The target is the Plasmid stabilization system protein from Pseudomonadota.

Target sequence: MRQIVWSQDALSEFNDIVAYIARDKLTAALKVADRIEEAISSLAAMPTGRRGRVAGTYEKVVSGLPYIIAYTLEPTPAGEEILAVLRIIHGARDWKEG

Starting nanobody, numbered sequentially along its chain: QVQLVESGGGLVQAGGSLRLSCAASRYLGSLFFIAWFRRAPGKEREFVAAIKNIDDSTYYADSVKGRFTISRDHAKNTVSLQMNSLRPEDTAVYYCAIALQTDVSSSSFRVLYWGQGTRVTVSA

Modelled complex:
């Protein structure tokens, strides 16, 4: 299973998603967090995402939720592969640079 | 529903020890922390300690390092705060909280849910 590394952008986006939902219902926020983490864990084991809109990246829709995981697969100097989580994006939003 | 139940507060003399417990009503995801914060009379809540659900990595405020130990009992889904060498300035209401780390490189936390609190009084 690949090591998972979170970018600061992805961590901030995850926090914002979970905190926003938690204002209304904590249990719903925890369930959404579990689903996102499970999807990332599955990608680390078997990267099933499709080529992303940014060259060199991949994307995976979180099943049943409007969230997209953007990631890369990075080689380490030891020859192992890591899964770098770049973004967690709401699927209804345009994903734009800057 | 998610509930956090604190216990173990009380009155103790300076130099003494207390152990606080926080029982969570369900397991949390791997990125969540259970954290302790405290509020002394007339002051704002301040961070005390946190433990990460996935790997039990720990974080402490400078004021409690070496004296307090946070730990987790996975079988009971409880988090404990062992407080040794207590001082009068440790007098506060101690709150258990569910939190997320806000920065990959620091011990900065956003609290999602506060427990009710348990009072600790340390007499001179």
């Amino acid at each position: 299973m690949r090591q998972i590394v979170w970018s600061q952008d992805a961590l901030s986006e995850f926090n914002d998603i979970v905190a926003y939902i938690a204002r209304d219902k904590l249990t719903a926020a925890l369930k959404v967090a579990d689903r996102i983490e499970e999807a990332i864990s599955s990608l680390a084991a078997m990267p099933t995402g499709r080529r992303g809109r940014v060259a060199g990246t991949y994307e995976k829709v979180v099943s049943g939720l409007p969230y997209i995981i953007a990631y890369t697969l990075e080689p380490t100097p030891a020859g192992e592969e890591i899964l770098a989580v770049l973004r967690i994006i709401h699927g209804a939003r345009d994903w734009k640079e800057g | 529903q998610v509930q956090l139940v604190e216990s173990g507060g009380g009155l103790v003399q300076a130099g003494g020890s207390l152990r606080l417990s926080c029982a969570a009503s369900r397991y949390l995801g791997s990125l969540f922390f259970i954290a302790w914060f405290r509020r002394a009379p007339g002051k704002e809540r301040e961070f005390v300690a946190a433990i990460k659900n996935i790997d039990d990595s720990t974080y402490y405020a400078d004021s409690v390092k070496g004296r307090f130990t946070i730990s987790r009992d996975h079988a009971k889904n409880t988090v404990s705060l062992q407080m040794n060498s207590l001082r009068p300035e440790d007098t506060a209401v101690y709150y258990c909280a569910i939190a997320l780390q806000t920065d990959v490189s620091s011990s900065s936390f956003r609290v999602l849910y506060w427990g009710q609190g348990t009072r600790v009084t340390v007499s001179a």

All structures and binding effects described here are computed predictions, and none is an experimental measurement.

A replacement is made in CDR1 of the binder: S30D. The predicted outcome for binding is essentially no change, and the starting design is kept. S30 hydrogen-bonds to target E37 through both its backbone and its side chain. Aspartate keeps the backbone bond but gives up the other and brings a negative charge near the glutamate. That this costs so little suggests that the serine hydroxyl is dispensable.

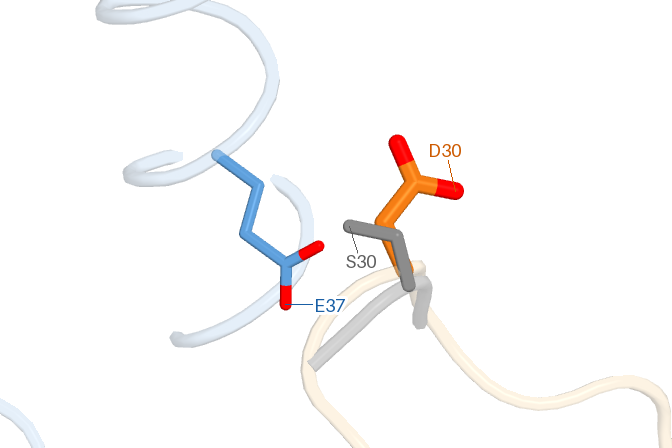
S30D beside target E37, with the old side chain in gray, the new one in orange and the target in blue. Each close-up shows one of several predicted models, with close polar atoms joined by dashes; only those that persist from model to model count as bonds in the text.

If we introduce R110Y in CDR3, what we see is far looser predicted binding. Binder R110 forms a salt bridge with target D16, hydrogen-bonds to the backbone of target N15 and lies against target A19. The tyrosine variant cannot be placed reliably on the target, so its contacts are unknown. A neutral ring has no charge to pair with an aspartate, which is one likely cause.

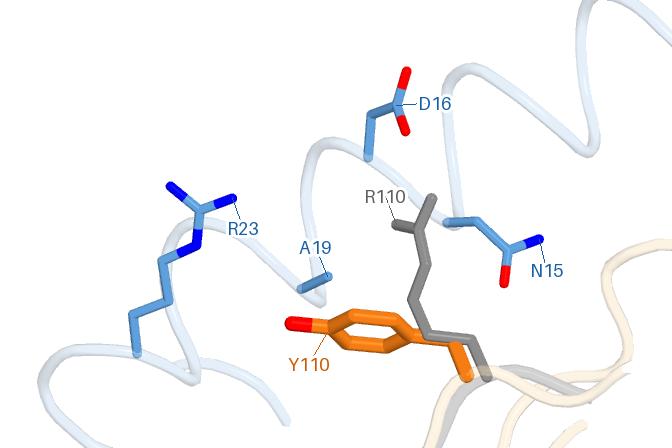
R110Y, overlaid on the earlier design's pose, with target N15, D16, A19 and R23.

With K52R, S106T and R110E, the modelled association of the binder with the target seems to deteriorate sharply, and no dependable binding geometry emerges. Binder K52 and S106 have no lasting contact with the target, so suspicion falls on position 110, where the partner of target D16 becomes an acid that would repel it. The other two replacements may still contribute.

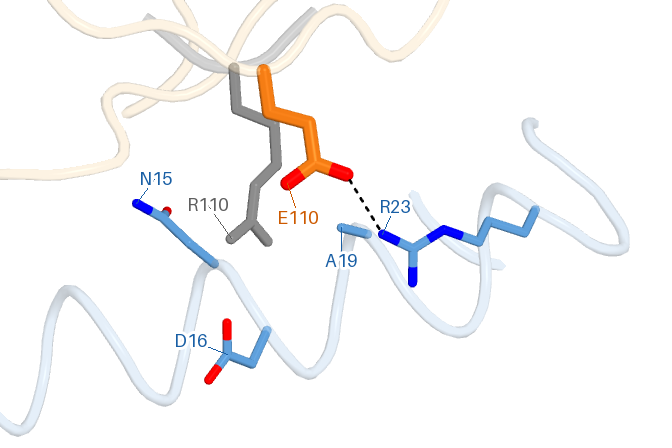
R110E with target N15, D16, A19 and R23.

Introduce I98V in CDR3 and what you get is a large decline in predicted binding. Binder I98 only grazes target L26, yet removing a single methyl group leaves the arrangement of the complex uncertain. So faint a contact does not explain the result. The isoleucine may instead support the base of the loop.

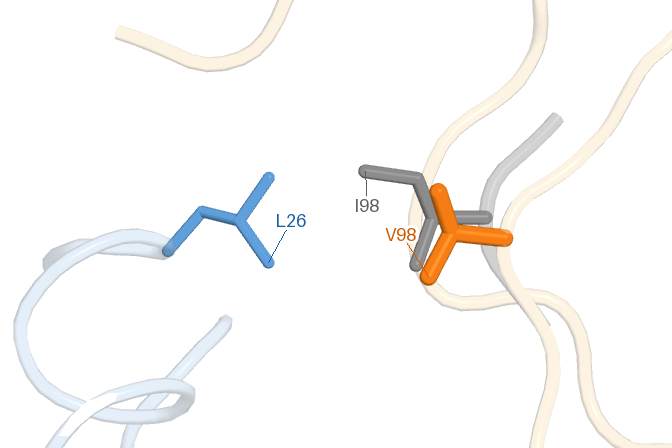
I98V with target L26.

Three replacements are made in the binder: L28W in CDR1, and I98L and Q101L in CDR3. The computed outcome for binding is a steep decline, with no trustworthy placement on the target. Beforehand, binder L28 rests on target L30, binder I98 brushes target L26, and binder Q101 makes a backbone hydrogen bond to target N15. Tryptophan may be too bulky for its site, or the new leucines may shift CDR3, but these effects cannot be separated.

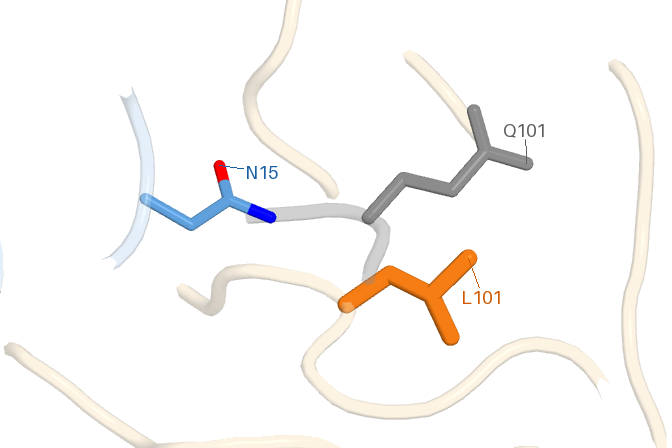
Q101L with target N15.

If we introduce D103R in CDR3, what we see is tighter predicted binding, and this variant becomes the best design so far. Arginine, like the aspartate before it, only skims target Q8 and L11, and neighbouring binder V104 loses its packing against target L11. The contacts therefore do not account for the gain. One possibility is that removing a negative charge suits a target face that carries the acids D16, D34 and E37.

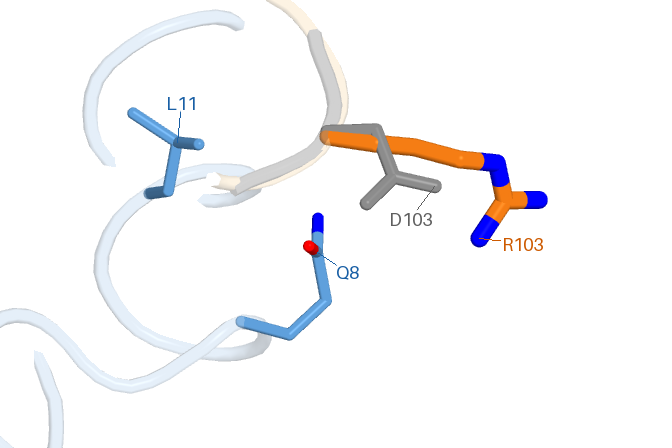
D103R with target Q8 and L11.

With F32H in CDR1, the predicted association seems to deteriorate greatly. Binder F32 sits against target V18, L30 and A33, a nonpolar patch formed by helical residues. Histidine keeps a ring, but a smaller and more polar one, and the model no longer settles on a way to dock the binder. The patch probably favors phenylalanine because its side chains offer no hydrogen bonds to a buried polar group.

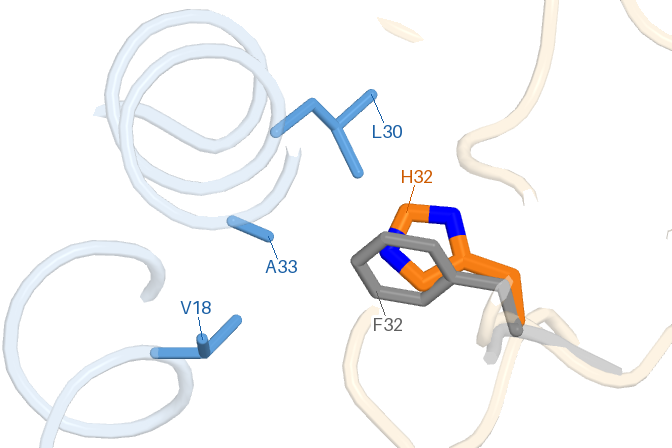
F32H, overlaid on the earlier design's pose, with target V18, L30 and A33.

Introduce L31F in CDR1 with L100V and R103L in CDR3, and what you get is a severe decline in computed binding. In the best design so far, binder L31 nestles against target W6, F14 and E37, while binder L100 meets target N15 and V18. The new complex is too uncertain to inspect. Phenylalanine could crowd the first site, valine could fall short of the second, and the recently added arginine is gone, so no single replacement can be blamed.

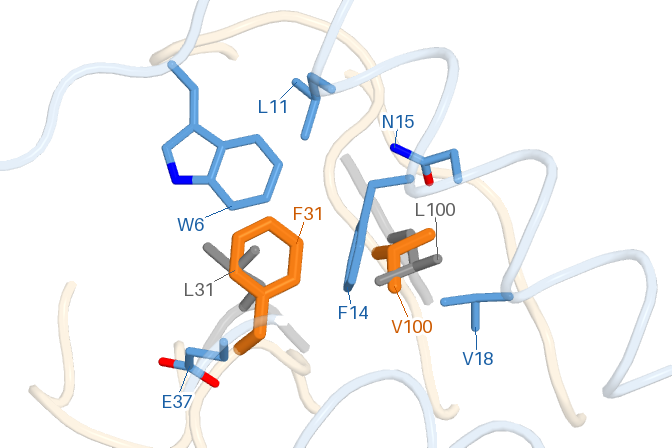
L31F and L100V with target W6, L11, F14, N15, V18 and E37.

A replacement is made in CDR3 of the binder: L112D. The expected outcome for binding is a large decline, and the variant has no well-defined position on the target. Binder L112 covers the methyl group of target A19. An aspartate there would have to shed water without gaining a partner for its charge, a plausible reason for the loss.

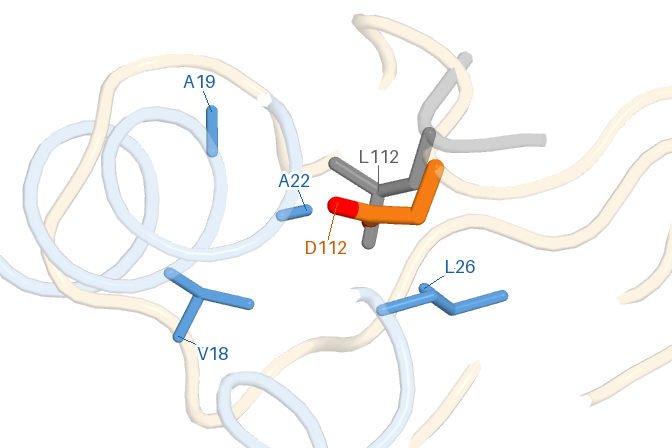
L112D, overlaid on the earlier design's pose, with target V18, A19, A22 and L26.

If we introduce I54S in CDR2, what we see is tighter modelled binding, and the replacement is carried forward alongside D103R. Neither isoleucine nor serine at this position touches the target consistently, so the contacts offer no explanation. An indirect effect on the binder's loops is possible.

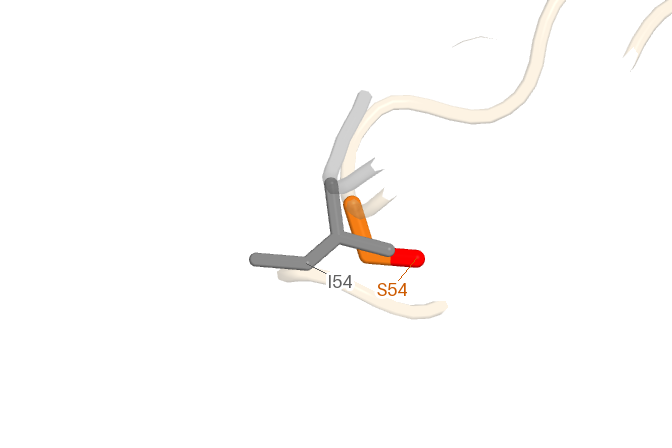
I54S, with no target residue near enough to be drawn.

With F33P in CDR1 and V104I and S105G in CDR3, the computed association seems to deteriorate badly, leaving the docking unresolved. Of the original residues, only binder V104 engages the target steadily, lying against target Q8 and making a backbone hydrogen bond to it. Proline restricts a backbone, glycine loosens one and isoleucine adds bulk, so any of the three might disturb the shape of the binding loops.

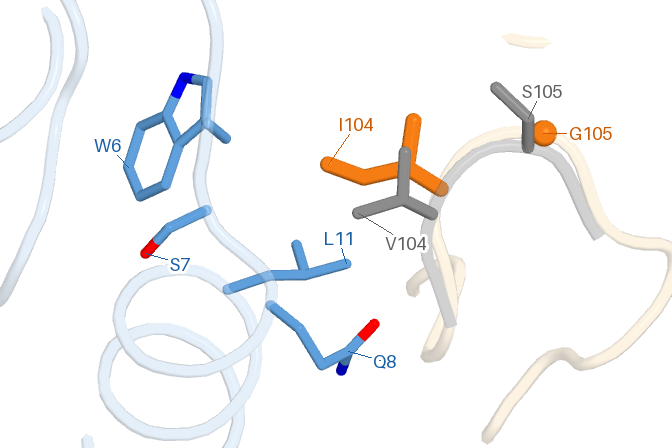
V104I and S105G, overlaid on the earlier design's pose, with target W6, S7, Q8 and L11.

Introduce Y113P at the end of CDR3 and what you get is a large drop in predicted binding. Binder Y113 leans on target L26, whereas proline makes only glancing contact with target A22. New contacts form between binder V2 and target L30 and between binder L112 and target L26, but they do not compensate. The loss of the broad aromatic surface and the backbone constraint of proline may both matter.

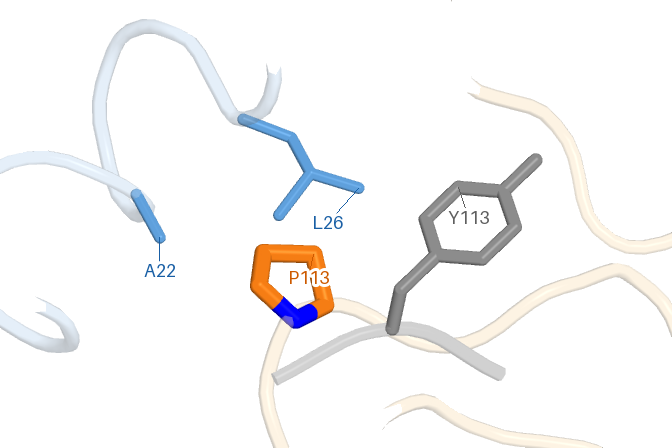
Y113P with target A22 and L26.

A replacement is made in CDR3 of the binder: L100W. The modelled outcome for binding is a sharp decline, with no credible structure for the complex. In the best design so far, binder L100 fits against F14, N15 and V18 on a target helix. Tryptophan is also hydrophobic but much larger, which suggests that size and shape limit what this site accepts.

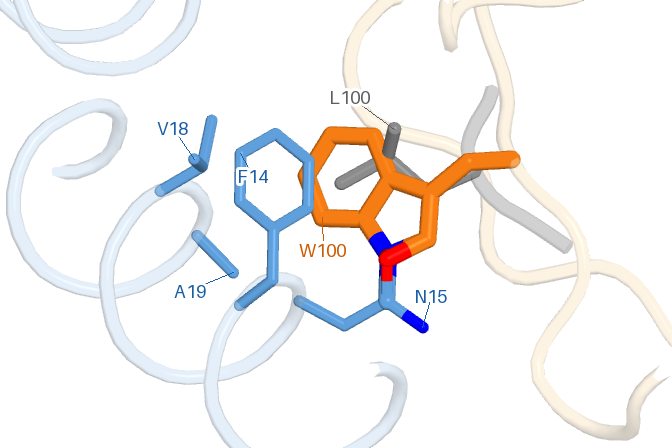
L100W with target F14, N15, V18 and A19.

If we introduce Y27F and S30K in CDR1 together with T102K in CDR3, what we see is tighter predicted binding, and all three join the best design so far. Binder position 27 has no persistent target contact before or after. Binder K30 keeps the backbone hydrogen bond to target E37, though the serine's side-chain bond is lost, and binder K102 keeps the backbone bond to target Q8. Binder R103 now settles against that same glutamine.

Neither lysine forms a salt bridge. The gain might come from longer-range attraction to the target's acids or from the closer fit at target Q8, and it cannot be assigned to one replacement. As with S30D, the serine hydroxyl appears unnecessary.

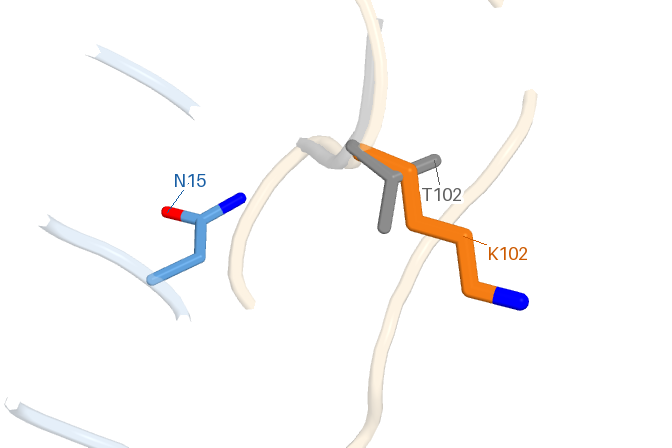
T102K with target N15.

With F32E in CDR1 and L112I and Y113N in CDR3, the predicted association seems to deteriorate. Binder E32 still reaches target L30, but it loses target V18 and A33 and puts its charge near target D34. Binder I112 keeps the contact with target A19 and adds target L26, which binder N113 also touches, while binder K30 gains packing against target E37.

An acid on the nonpolar patch is the likeliest liability, although it is not tested alone. The contacts do not explain why this variant suffers less than F32H.

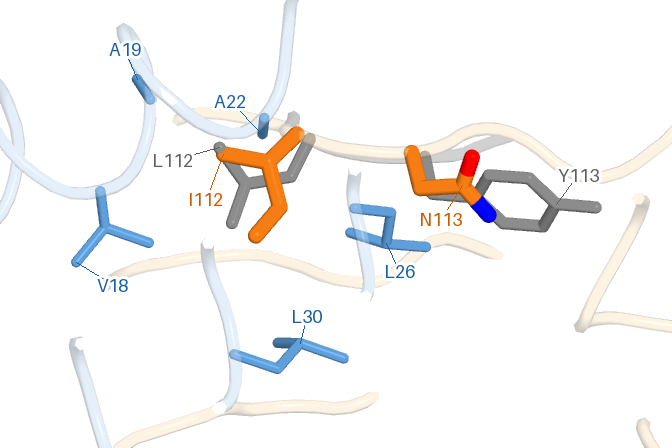
L112I and Y113N with target V18, A19, A22, L26 and L30.

Introduce L31M and F32Y in CDR1 with R110K in CDR3, and what you get is a steep fall in computed binding. Each replacement is conservative, but each alters a well-connected residue: binder L31 at target W6, F14 and E37, binder F32 on the nonpolar patch, and binder R110 in its salt bridge with target D16. The variant's binding mode is left undetermined. Methionine's flexibility, tyrosine's hydroxyl or lysine's shorter reach could each be responsible.

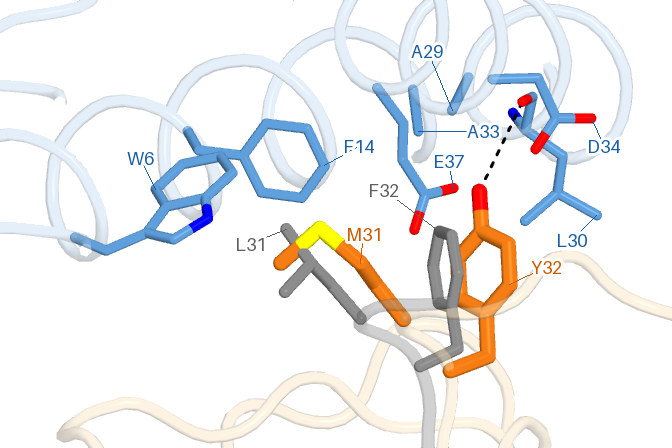
L31M and F32Y with target W6, F14, A29, L30, A33, D34 and E37.

A replacement is made in CDR3 of the binder: R103P. The predicted outcome for binding is a large decline. Binder R103 lies against target Q8, whereas proline has no stable contact, and the backbone hydrogen bond from binder K102 to target Q8 disappears too. Proline probably bends this stretch of the loop out of register, so that the damage extends to its neighbour.

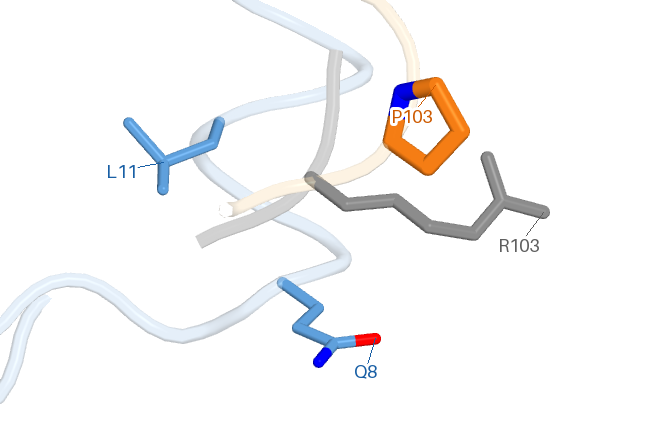
R103P with target Q8 and L11.

If we introduce G29Y and K30H in CDR1 with Y113M in CDR3, what we see is much looser modelled binding and no reliable docked structure. Beforehand, binder G29 just reaches target D34 and E37, binder K30 makes its backbone bond to target E37, and binder Y113 covers target L26. Tyrosine in place of glycine may crowd the helix or reshape CDR1, and methionine may cover the leucine less well, but their shares are unknown.

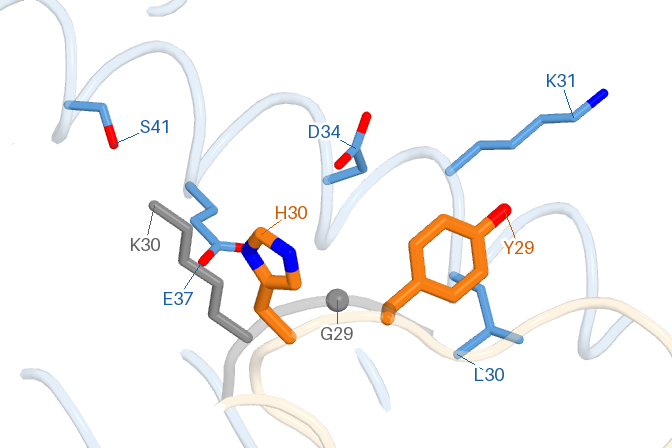
G29Y and K30H with target L30, K31, D34, E37 and S41.

The best design overall carries Y27F, S30K, I54S, T102K and D103R. It is predicted to bind far better than the starting design, and its interface is modelled with confidence.

Final sequence: QVQLVESGGGLVQAGGSLRLSCAASRFLGKLFFIAWFRRAPGKEREFVAAIKNSDDSTYYADSVKGRFTISRDHAKNTVSLQMNSLRPEDTAVYYCAIALQKRVSSSSFRVLYWGQGTRVTVSA

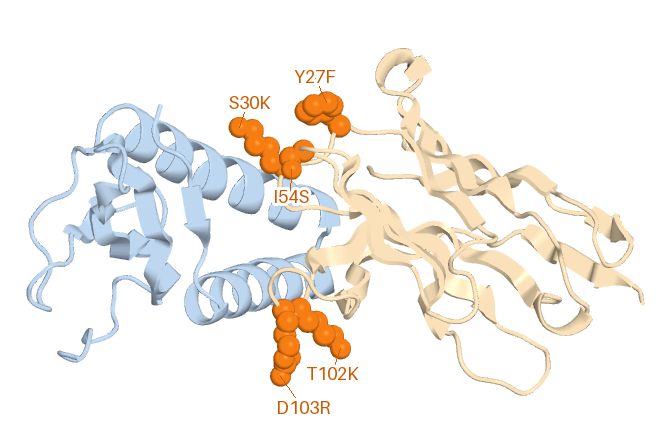
The whole final complex, with the target in pale blue, the binder in pale orange and the side chains that differ from the start as orange spheres.

Against this target, the predictions favor a binder that covers the helical face with closely fitted nonpolar side chains. In CDR1, this means leucine at 31 against target W6 and F14, and phenylalanine at 32 against target V18, L30 and A33, with binder L28 also meeting target L30. In CDR3, it means leucine at 100 against target F14, N15 and V18, a nonpolar residue such as leucine at 112 over target A19, and tyrosine at 113 on target L26, which framework V2 of the binder also touches. Isoleucine is preferred at binder position 98 despite its slight contact.

Around this core, the predictions favor arginine at binder position 110 to pair with target D16. They also favor loop shapes that preserve the backbone hydrogen bonds from binder positions 30 and 31 to target E37, from 101 to target N15, and from 102 and 104 to target Q8. The room for improvement lies where side chains contact the target little or not at all: arginine at binder position 103 and serine at 54 each help, and phenylalanine at 27 with lysines at 30 and 102 helps as a set.

The predictions argue against polar or acidic side chains at binder positions 32 and 112, a much larger one at 100, the loss of arginine at 110, and proline at 103 or 113. Even conservative replacements in the core call for caution, since the modelled interface appears to depend on exact shape as well as on chemical class.